User: A tryptophan sits on a helix in the site on this target, a PAS domain-containing protein from Alphaproteobacteria. How does the starting nanobody meet it?

Target: MKLPVTRDLYDYWGRLKGERTAPDRAEIDPLAIRHILPDIFIIEVDPERRLPLRLCGARVNALWQCEQKGRLFPEWWSAQRQEAVAEAIRRVVDAETPLIAQARTASDRNAAEFELLLLPLRHFGRSCSRVLGSLAPAQRLEWGGIRPVGPLDLVAVRMLEDWLTEGSKEGWRRSAIARLAASNS

Starting nanobody: QVQLQESGGGLVQPGGSLRLSCAASGFTVSRNNMYWVRQAPGEGREWVSVIIASNGFGYYADSVKGRFTIARDNVKNTLYLLMDSLKSDDTAVYYCAARVVNPRGEGVSFHWGQGTQVTVSS

Predicted complex (target, then binder):
């Protein structure tokens, strides 16, 4: 994670969930994350997989120069990337696991790079049917607020399993050995 | 007591196939997400695959997609990784892992096997 917004949201979500796989949507306290709210959005994972945006921050709306609440999350993406984006959402909720990605504008006209974070949320204590996300530019956008960003391409996608990626190869080996010893005793 | 035991590793030529097995005890494979993770010499851990408890659907790392298949046998309580079209880059220790959810969703515990060596040599 490169951007402060992304780290702050991930750290907040991680503290909130504790030892669970995900917190409930109802546990999100806007005051605790007031400084990043403008960069945040919430997706509903509906049965038809339309993926409507239920909440969208002001800086995210400003990228498209219009309100994104009620729009479909796949509509942010170029046509050739929409299935990959839908699969990314499915992986997040099915595995109850965070995802980080890089995104880029699909054309040269308003060239920009973004960091995307997708976090699972439970709804009413049940399986994950919401995704908490952030979308922030990797650098200051000179054209920001002048023109809509246009379609995005999903570039580098990685699931964030803390227990699988925890630490270096050294930390991983120690973790695996300790759990094996506990398992076998 | 939760235990995971991998088997099926070995030496294979490029283009060959292997089937890894992970026998699980102390929990139900079909109720928990199950993972394959690998570590090549001198490198970090790489997630390989997951099978989703609720629907049995598998997800794969891009490096293995189309060549590897994750599967489970709920009767034998066993996880599999079917590896086809093996390459030298697939040489690693392969670990079976589980994120076991407590029955009331109160928390999770993490469990690893000992690993099994896969060596792909020309």
């Amino acid at each position: 994670m490169k951007l402060p917004v992304t780290r702050d949201l991930y750290d907040y979500w991680g503290r909130l969930k504790g030892e669970r796989t995900a917190p409930d949507r109802a546990e999100i306290d806007p005051l605790a994350i007031r400084h990043i709210l403008p960069d945040i959005f919430i997706i509903e994972v509906d049965p038809e997989r339309r993926l409507p945006l239920r909440l969208c921050g002001a800086r995210v709306n400003a990228l498209w120069q219009c309100e994104q609440k009620g729009r479909l999350f796949p509509e942010w993406w170029s046509a050739q990337r929409q299935e990959a984006v839908a699969e990314a959402i499915r992986r997040v909720v099915d595995a109850e696991t965070p995802l980080i990605a890089q995104a880029r504008t699909a054309s040269d006209r308003n060239a920009a790079e973004f960091e995307l974070l997708l976090l699972p949320l439970r709804h009413f204590g049940r399986s994950c049917s919401r995704v908490l996300g952030s979308l922030a530019p990797a650098q200051r956008l000179e054209w920001g607020g002048i023109r809509p960003v246009g379609p995005l391409d999903l570039v580098a996608v990685r699931m964030l399993e803390d227990w699988l990626t925890e630490g270096s190869k050294e930390g991983w080996r120690r973790s695996a050995i300790a759990r094996l010893a506990a398992s076998n005793s | 007591q939760v235990q995971l035991q991998e088997s099926g590793g070995g030496l294979v030529q490029p283009g060959g196939s292997l089937r890894l097995s992970c026998a699980a005890s102390g929990f139900t494979v079909s109720r928990n997400n199950m993972y394959w993770v690998r570590q090549a010499p001198g490198e970090g851990r790489e997630w390989v695959s997951v099978i989703i408890a609720s629907n049995g659907f598998g997800y794969y790392a891009d490096s293995v997609k189309g060549r590897f298949t994750i599967a489970r046998d709920n009767v034998k309580n066993t996880l599999y990784l079917l590896m086809d079209s093996l390459k030298s880059d697939d040489t690693a220790v392969y670990y079976c892992a589980a994120r076991v959810v407590n029955p009331r969703g109160e928390g999770v515990s993490f469990h690893w096997g000992q690993g099994t060596q896969v060596t792909v040599s020309s």

Expert: Every structure and binding outcome here comes from computation rather than experiment. Numbering runs sequentially along each chain, without an antibody scheme.

That tryptophan is the target's Trp163. Together with Leu164, it lies against the binder's Tyr35 and Trp112. Elsewhere, the binder's CDR2 loop meets the target helix bearing Arg91, Asp94 and Ala95, while CDR3 reaches the target loop around Glu19.

User: How would G105E change the interaction with the target?

Expert: It is predicted to weaken it, so the start remains the working design. The binder's Gly105, in CDR3, only grazes the target's Arg20 and Arg122. Glutamate might seem a natural partner for arginines, but the variant has no reliable pose, so contacts cannot explain the loss.

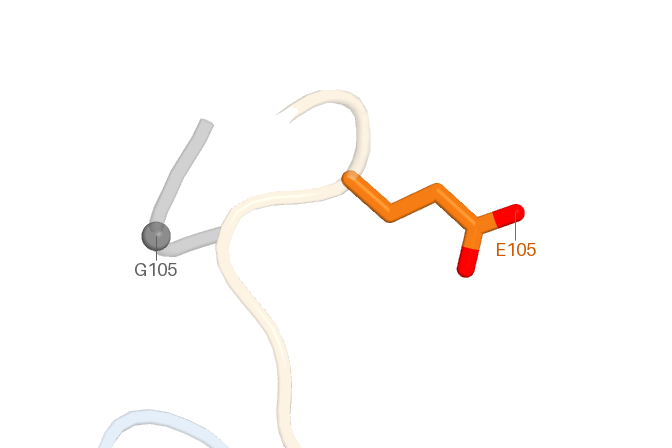
G105E is overlaid on the earlier pose, old side chain gray and new orange, with no target residue (blue in other close-ups) near enough to draw. Each close-up shows one of several predicted models, with close polar atoms joined by dashes; the discussion ignores those that don't recur across predictions.

User: Is the effect of S54K on affinity positive, negative, or null?

Expert: Positive, by prediction, and this becomes the working design. In CDR2, Ser54 has no steady partner, whereas Lys54 forms a salt bridge with the target's Asp94. The pose shifts: the binder's Asn33 gains a hydrogen bond to the target's Ala95 backbone, and the binder's Tyr59 loses one to Asp94. A long, positive side chain reaching an acidic one plausibly accounts for the gain.

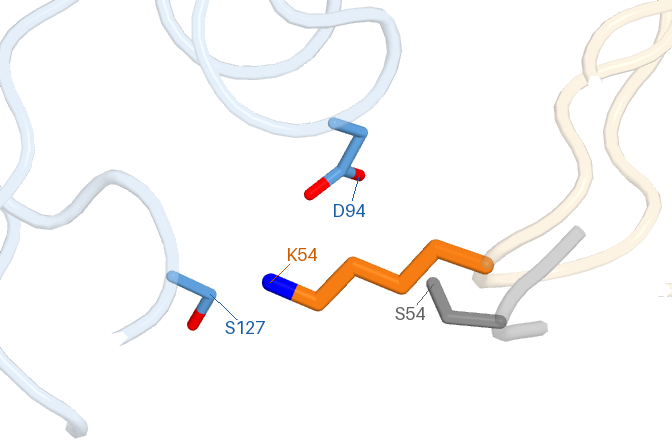
S54K is shown with the target's Asp94 and Ser127.

User: How would Y35A with Y59D change the binder's engagement?

Expert: The pair greatly weakens predicted engagement. Tyr35, in CDR1, hydrogen-bonds to the target's Glu161 and rests against it, Trp163 and Leu164. The binder's Tyr59 lies against the target's Glu87 and Arg91. The variant cannot be placed with confidence. Removing two aromatic rings probably costs much packing, though their shares cannot be separated.

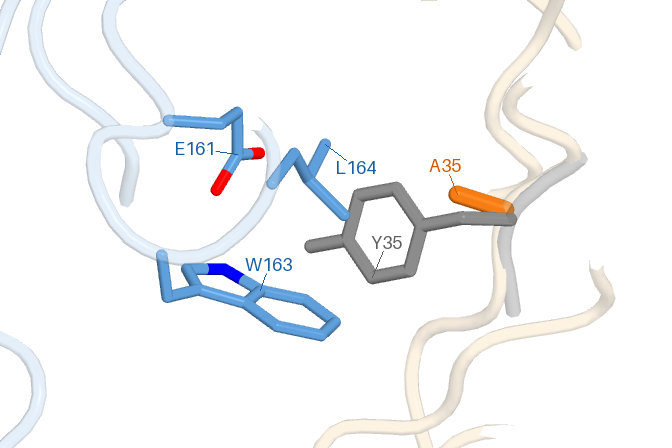
Y35A is overlaid on the earlier pose beside the target's Glu161, Trp163 and Leu164.

User: Can you tell me whether V108A damages the interface?

Expert: Yes, predicted binding suffers badly. Val108, in CDR3, shares a backbone-to-backbone hydrogen bond with the target's Glu19, which alanine merely brushes. The pose shifts, breaking the Lys54 salt bridge and the Asn33 hydrogen bond, and new contacts from the binder's Trp47 and Tyr59 do not compensate. Branched valine favors an extended backbone, so it may hold this loop in a bonding shape.

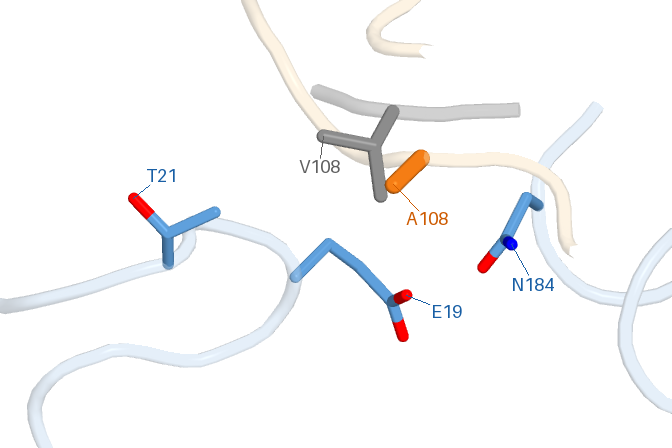
V108A is shown with the target's Glu19, Thr21 and Asn184.

User: How would N55H change the interaction?

Expert: It likely wouldn't change it, according to the prediction, and the working design keeps Asn55. Both residues hydrogen-bond from CDR2 to the target's Asp94. Histidine adds packing there, and the binder's Glu106 gains a salt bridge with the target's Arg122, yet these extra contacts bring no clear benefit.

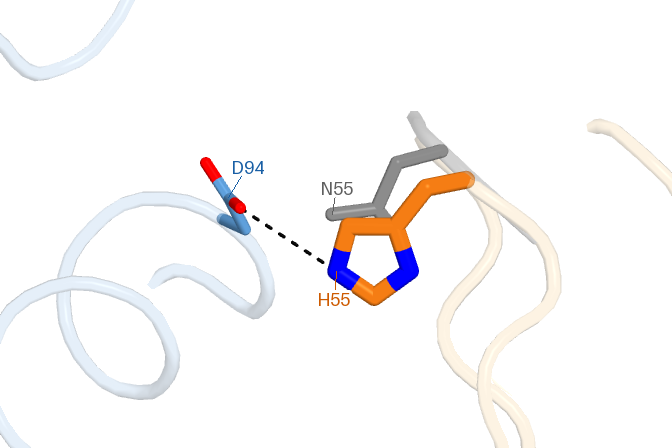
N55H is shown with the target's Asp94.

User: Is the effect of I52R positive, negative, or null?

Expert: Strongly negative for predicted affinity. Ile52, in CDR2, sits against the target's Asp94 and Ala95. Arginine could in principle pair with that aspartate, but no dependable pose emerges. The space may be too tight for such a long, charged side chain.

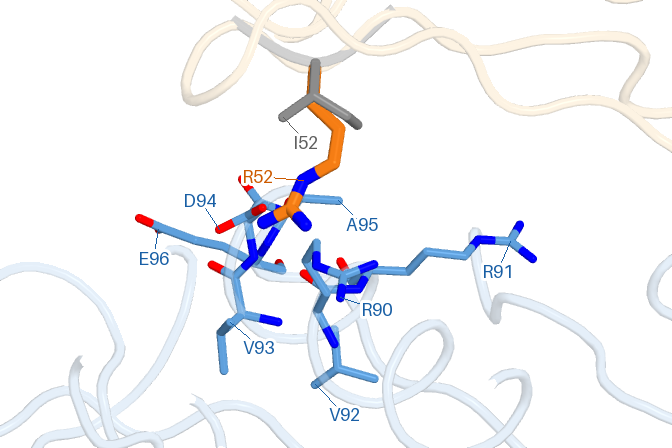
I52R is overlaid on the earlier pose beside the target stretch from Arg90 to Glu96.

User: How would I52E change engagement?

Expert: It sharply weakens modelled engagement, again leaving no trustworthy pose in place of the isoleucine's packing. With both charges faring badly, the likely issue is fitting a long, charged group against the helix. Glutamate may also repel the target's Asp94.

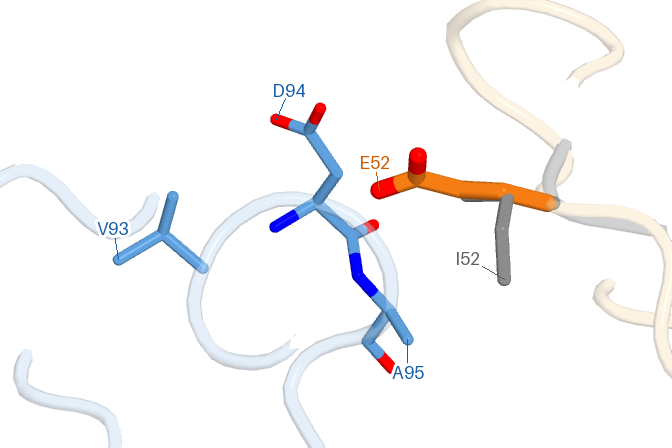
I52E is overlaid on the earlier pose beside the target's Val93, Asp94 and Ala95.

User: Does Y59F with G105L damage the interface?

Expert: Yes, binding is expected to suffer greatly. The binder's Tyr59 leans on the target's Glu87 and Arg91, and its Gly105 hardly reaches the target's Arg122. The variant's placement is uncertain. Losing the tyrosine hydroxyl or the glycine's flexibility could matter. The latter would fit G105E too, but this pair isolates neither.

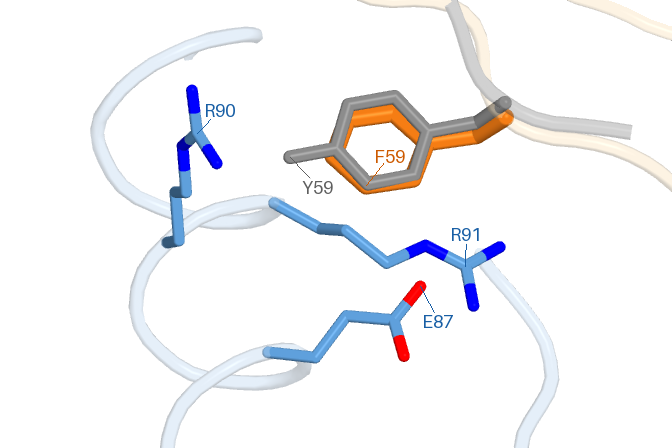
Y59F is shown with the target's Glu87, Arg90 and Arg91.

User: How would F57R change the interaction?

Expert: It is predicted to strengthen it, and the replacement joins the working design. Phe57, in CDR2, makes no lasting contact, while Arg57 forms a salt bridge with the target's Glu87. It also comes near the target's Arg90, a like charge, but the attraction apparently outweighs that repulsion.

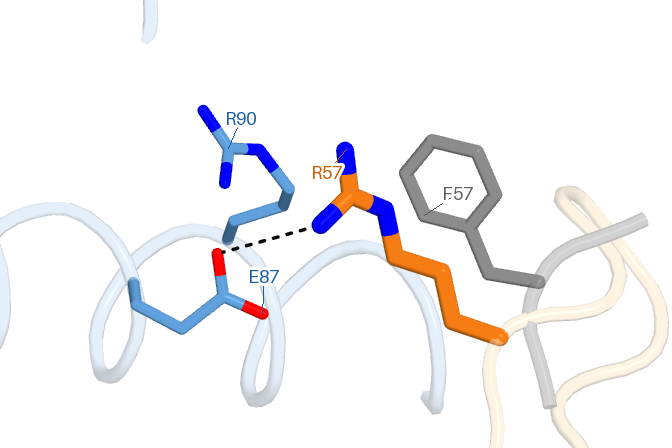
F57R is shown with the target's Glu87 and Arg90.

User: Is the effect of F110I on affinity positive, negative, or null?

Expert: Negative, with a large predicted loss. Phe110, in CDR3, rests on the target's Trp163. Isoleucine still touches it, but the pose shifts. A branched aliphatic group may match the tryptophan less well than a flat ring does, which suggests that hydrophobicity alone is insufficient.

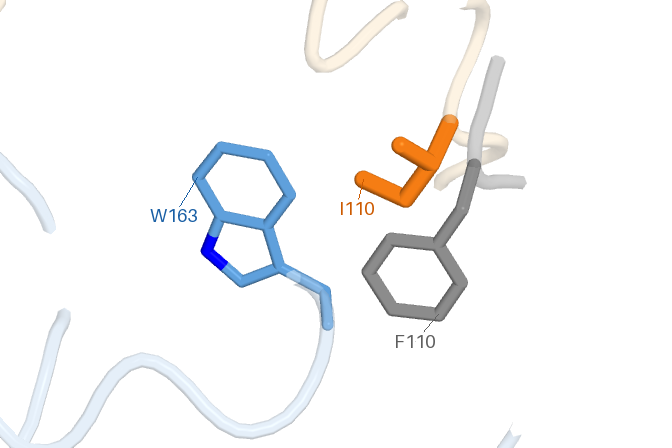
F110I is shown with the target's Trp163.

User: How would I52K with V108N change engagement?

Expert: Together they weaken computed engagement severely. The binder's Ile52 contacts the target's Asp94 and Ala95, and its Val108 bonds to the target's Glu19 backbone, while the variant has no convincing pose. Lysine fits the pattern of long, charged residues faring poorly at position 52, though the asparagine may contribute.

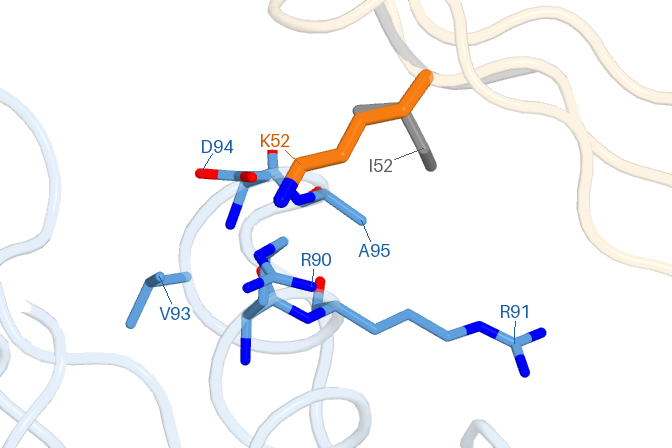
I52K is overlaid on the earlier pose beside target residues including Arg91, Asp94 and Ala95.

User: Can you tell me whether I52T with F110H damages the interface?

Expert: No, it is predicted to benefit binding, and both replacements are carried forward. Thr52 keeps the packing against the target's Asp94 and Ala95, and His110 keeps that against Trp163. The binder's Lys54 gains a hydrogen bond to the target's Cys128 backbone, its Tyr59 bonds to Asp94 instead of Glu87, and its Arg99 settles against the target's Thr21, although Arg57 loses its salt bridge.

Threonine is compact and branched like isoleucine, and histidine is flat like phenylalanine, so both may preserve fit while adding polarity. Neither can be credited alone.

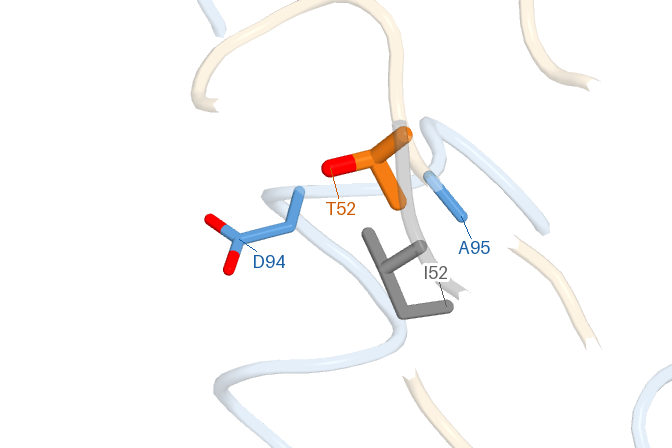
I52T is shown with the target's Asp94 and Ala95.

User: How would K54E with V108Y change the interaction?

Expert: It would weaken it, in the prediction. Lys54 lies against the target's Asp94 and Ser127 and bonds to the Cys128 backbone, whereas Glu54 only skims Ser127. Val108 here makes just glancing contact, while Tyr108 hydrogen-bonds to the target's Lys17 and covers Glu19, Arg20 and Thr21. Losing the lysine's contacts and putting an acid near Asp94 may outweigh those additions, but the two effects are entangled.

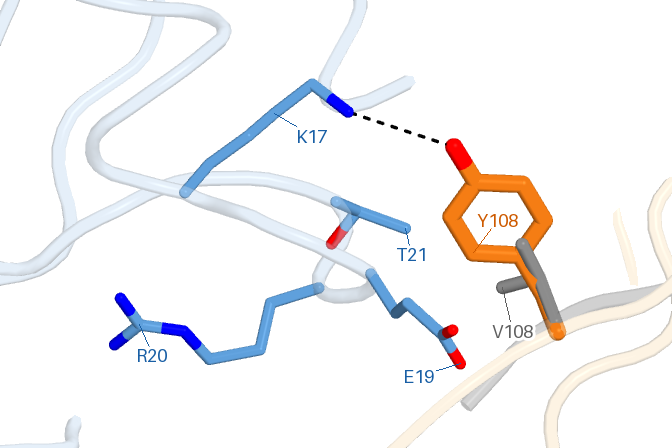
V108Y is shown with the target's Lys17, Glu19, Arg20 and Thr21, the old binder overlaid on the new pose.

User: Is the effect of N55S with G107K positive, negative, or null?

Expert: Positive for modelled affinity, and both enter the working design. Asn55 already hydrogen-bonds to the target's Asp94, but Ser55 does so through both backbone and side chain, and the binder's Thr52 now bonds to it as well. In CDR3, Lys107 rests against the target's Glu19, which glycine scarcely reaches. The shorter serine may let CDR2 close around the aspartate, and lysine may suit its acidic neighbor. Either or both could be responsible.

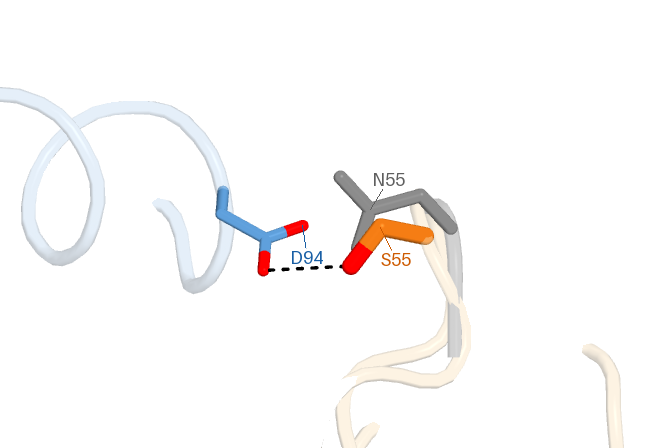
N55S is shown with the target's Asp94.

User: How would K54Y with H110W change engagement?

Expert: Predicted engagement weakens greatly. Lys54 now lightly touches the target's Val93, Asp94, Ser127 and Cys128, while Tyr54 finds no steady partner. Trp110 keeps histidine's contact with the target's Trp163 and adds Glu161. The pose shifts, and despite some new packing elsewhere, the binder's Tyr35 and Val37 leave the target's Leu164, and Thr52 loses its bond to Asp94. The larger ring may push the binder out of register, though losing lysine could also matter.

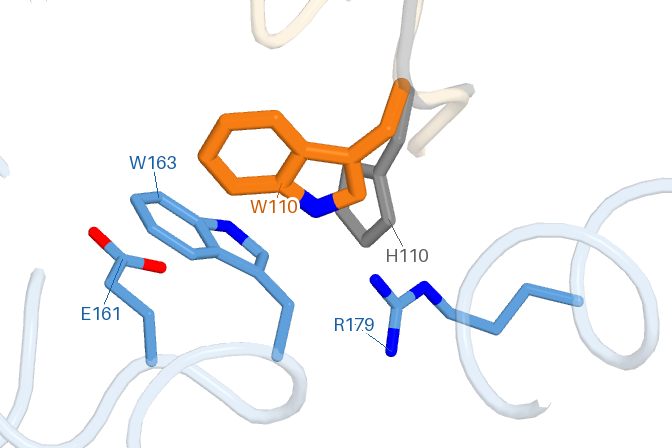
H110W is shown with the target's Glu161, Trp163 and Arg179, the old binder overlaid on the new pose.

User: Does T52W with Y59E damage the interface?

Expert: Yes, computed binding suffers heavily. The binder's Thr52 and Tyr59 both hydrogen-bond to the target's Asp94. In a shifted pose, Trp52 instead lies against the target's Ala95 and Met159, and Glu59 forms a salt bridge with the target's Arg91 while nearing the like-charged Glu87. The binder's Ser55 and Asn33 lose their hydrogen bonds too. The new contacts apparently cannot repay the loss of the network around Asp94.

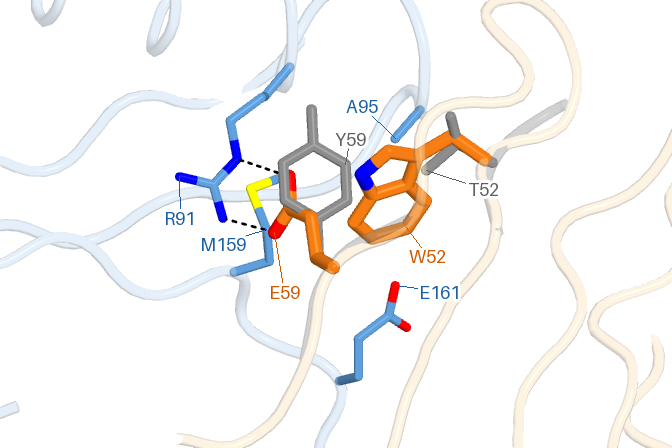
Y59E and T52W are shown with the target's Arg91, Ala95, Met159 and Glu161, the old binder overlaid on the new pose.

User: Which design comes out best overall?

Expert: The one carrying I52T, S54K, N55S, F57R, G107K and F110H. It is predicted to bind far better than the start, and its interface is modelled with confidence, including the salt bridge from Arg57 to the target's Glu87.

Its sequence: QVQLQESGGGLVQPGGSLRLSCAASGFTVSRNNMYWVRQAPGEGREWVSVITAKSGRGYYADSVKGRFTIARDNVKNTLYLLMDSLKSDDTAVYYCAARVVNPRGEKVSHHWGQGTQVTVSS

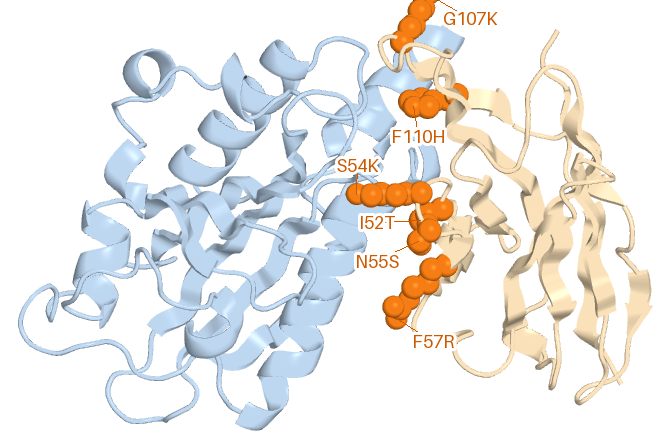
The whole final complex shows the target in pale blue and the binder in pale orange, with side chains that differ from the start as orange spheres.

User: What does this target want from a binder?

Expert: The predictions favor close packing around the target's Trp163 and Leu164, supplied by the binder's Tyr35, Val37, Ala97, Trp112 and a modest, flat ring at position 110. Around the target's Asp94, they favor hydrogen-bond donors: compact Thr52 and Ser55, together with Tyr59. The binder's Asn33 and Arg99 bond to the adjoining target backbone.

They also favor positive side chains at binder positions 54 and 57, and perhaps 107, near the target's Asp94, Glu87 and Glu19 respectively. In CDR3, they support keeping Gly105, and Val108 with its backbone bond to Glu19.

They disfavor long, charged residues at position 52, alanine at 108 and isoleucine at 110. On the less direct evidence of paired replacements, they also discourage tryptophan at 52 or 110 and giving up Tyr35, Lys54 or Tyr59.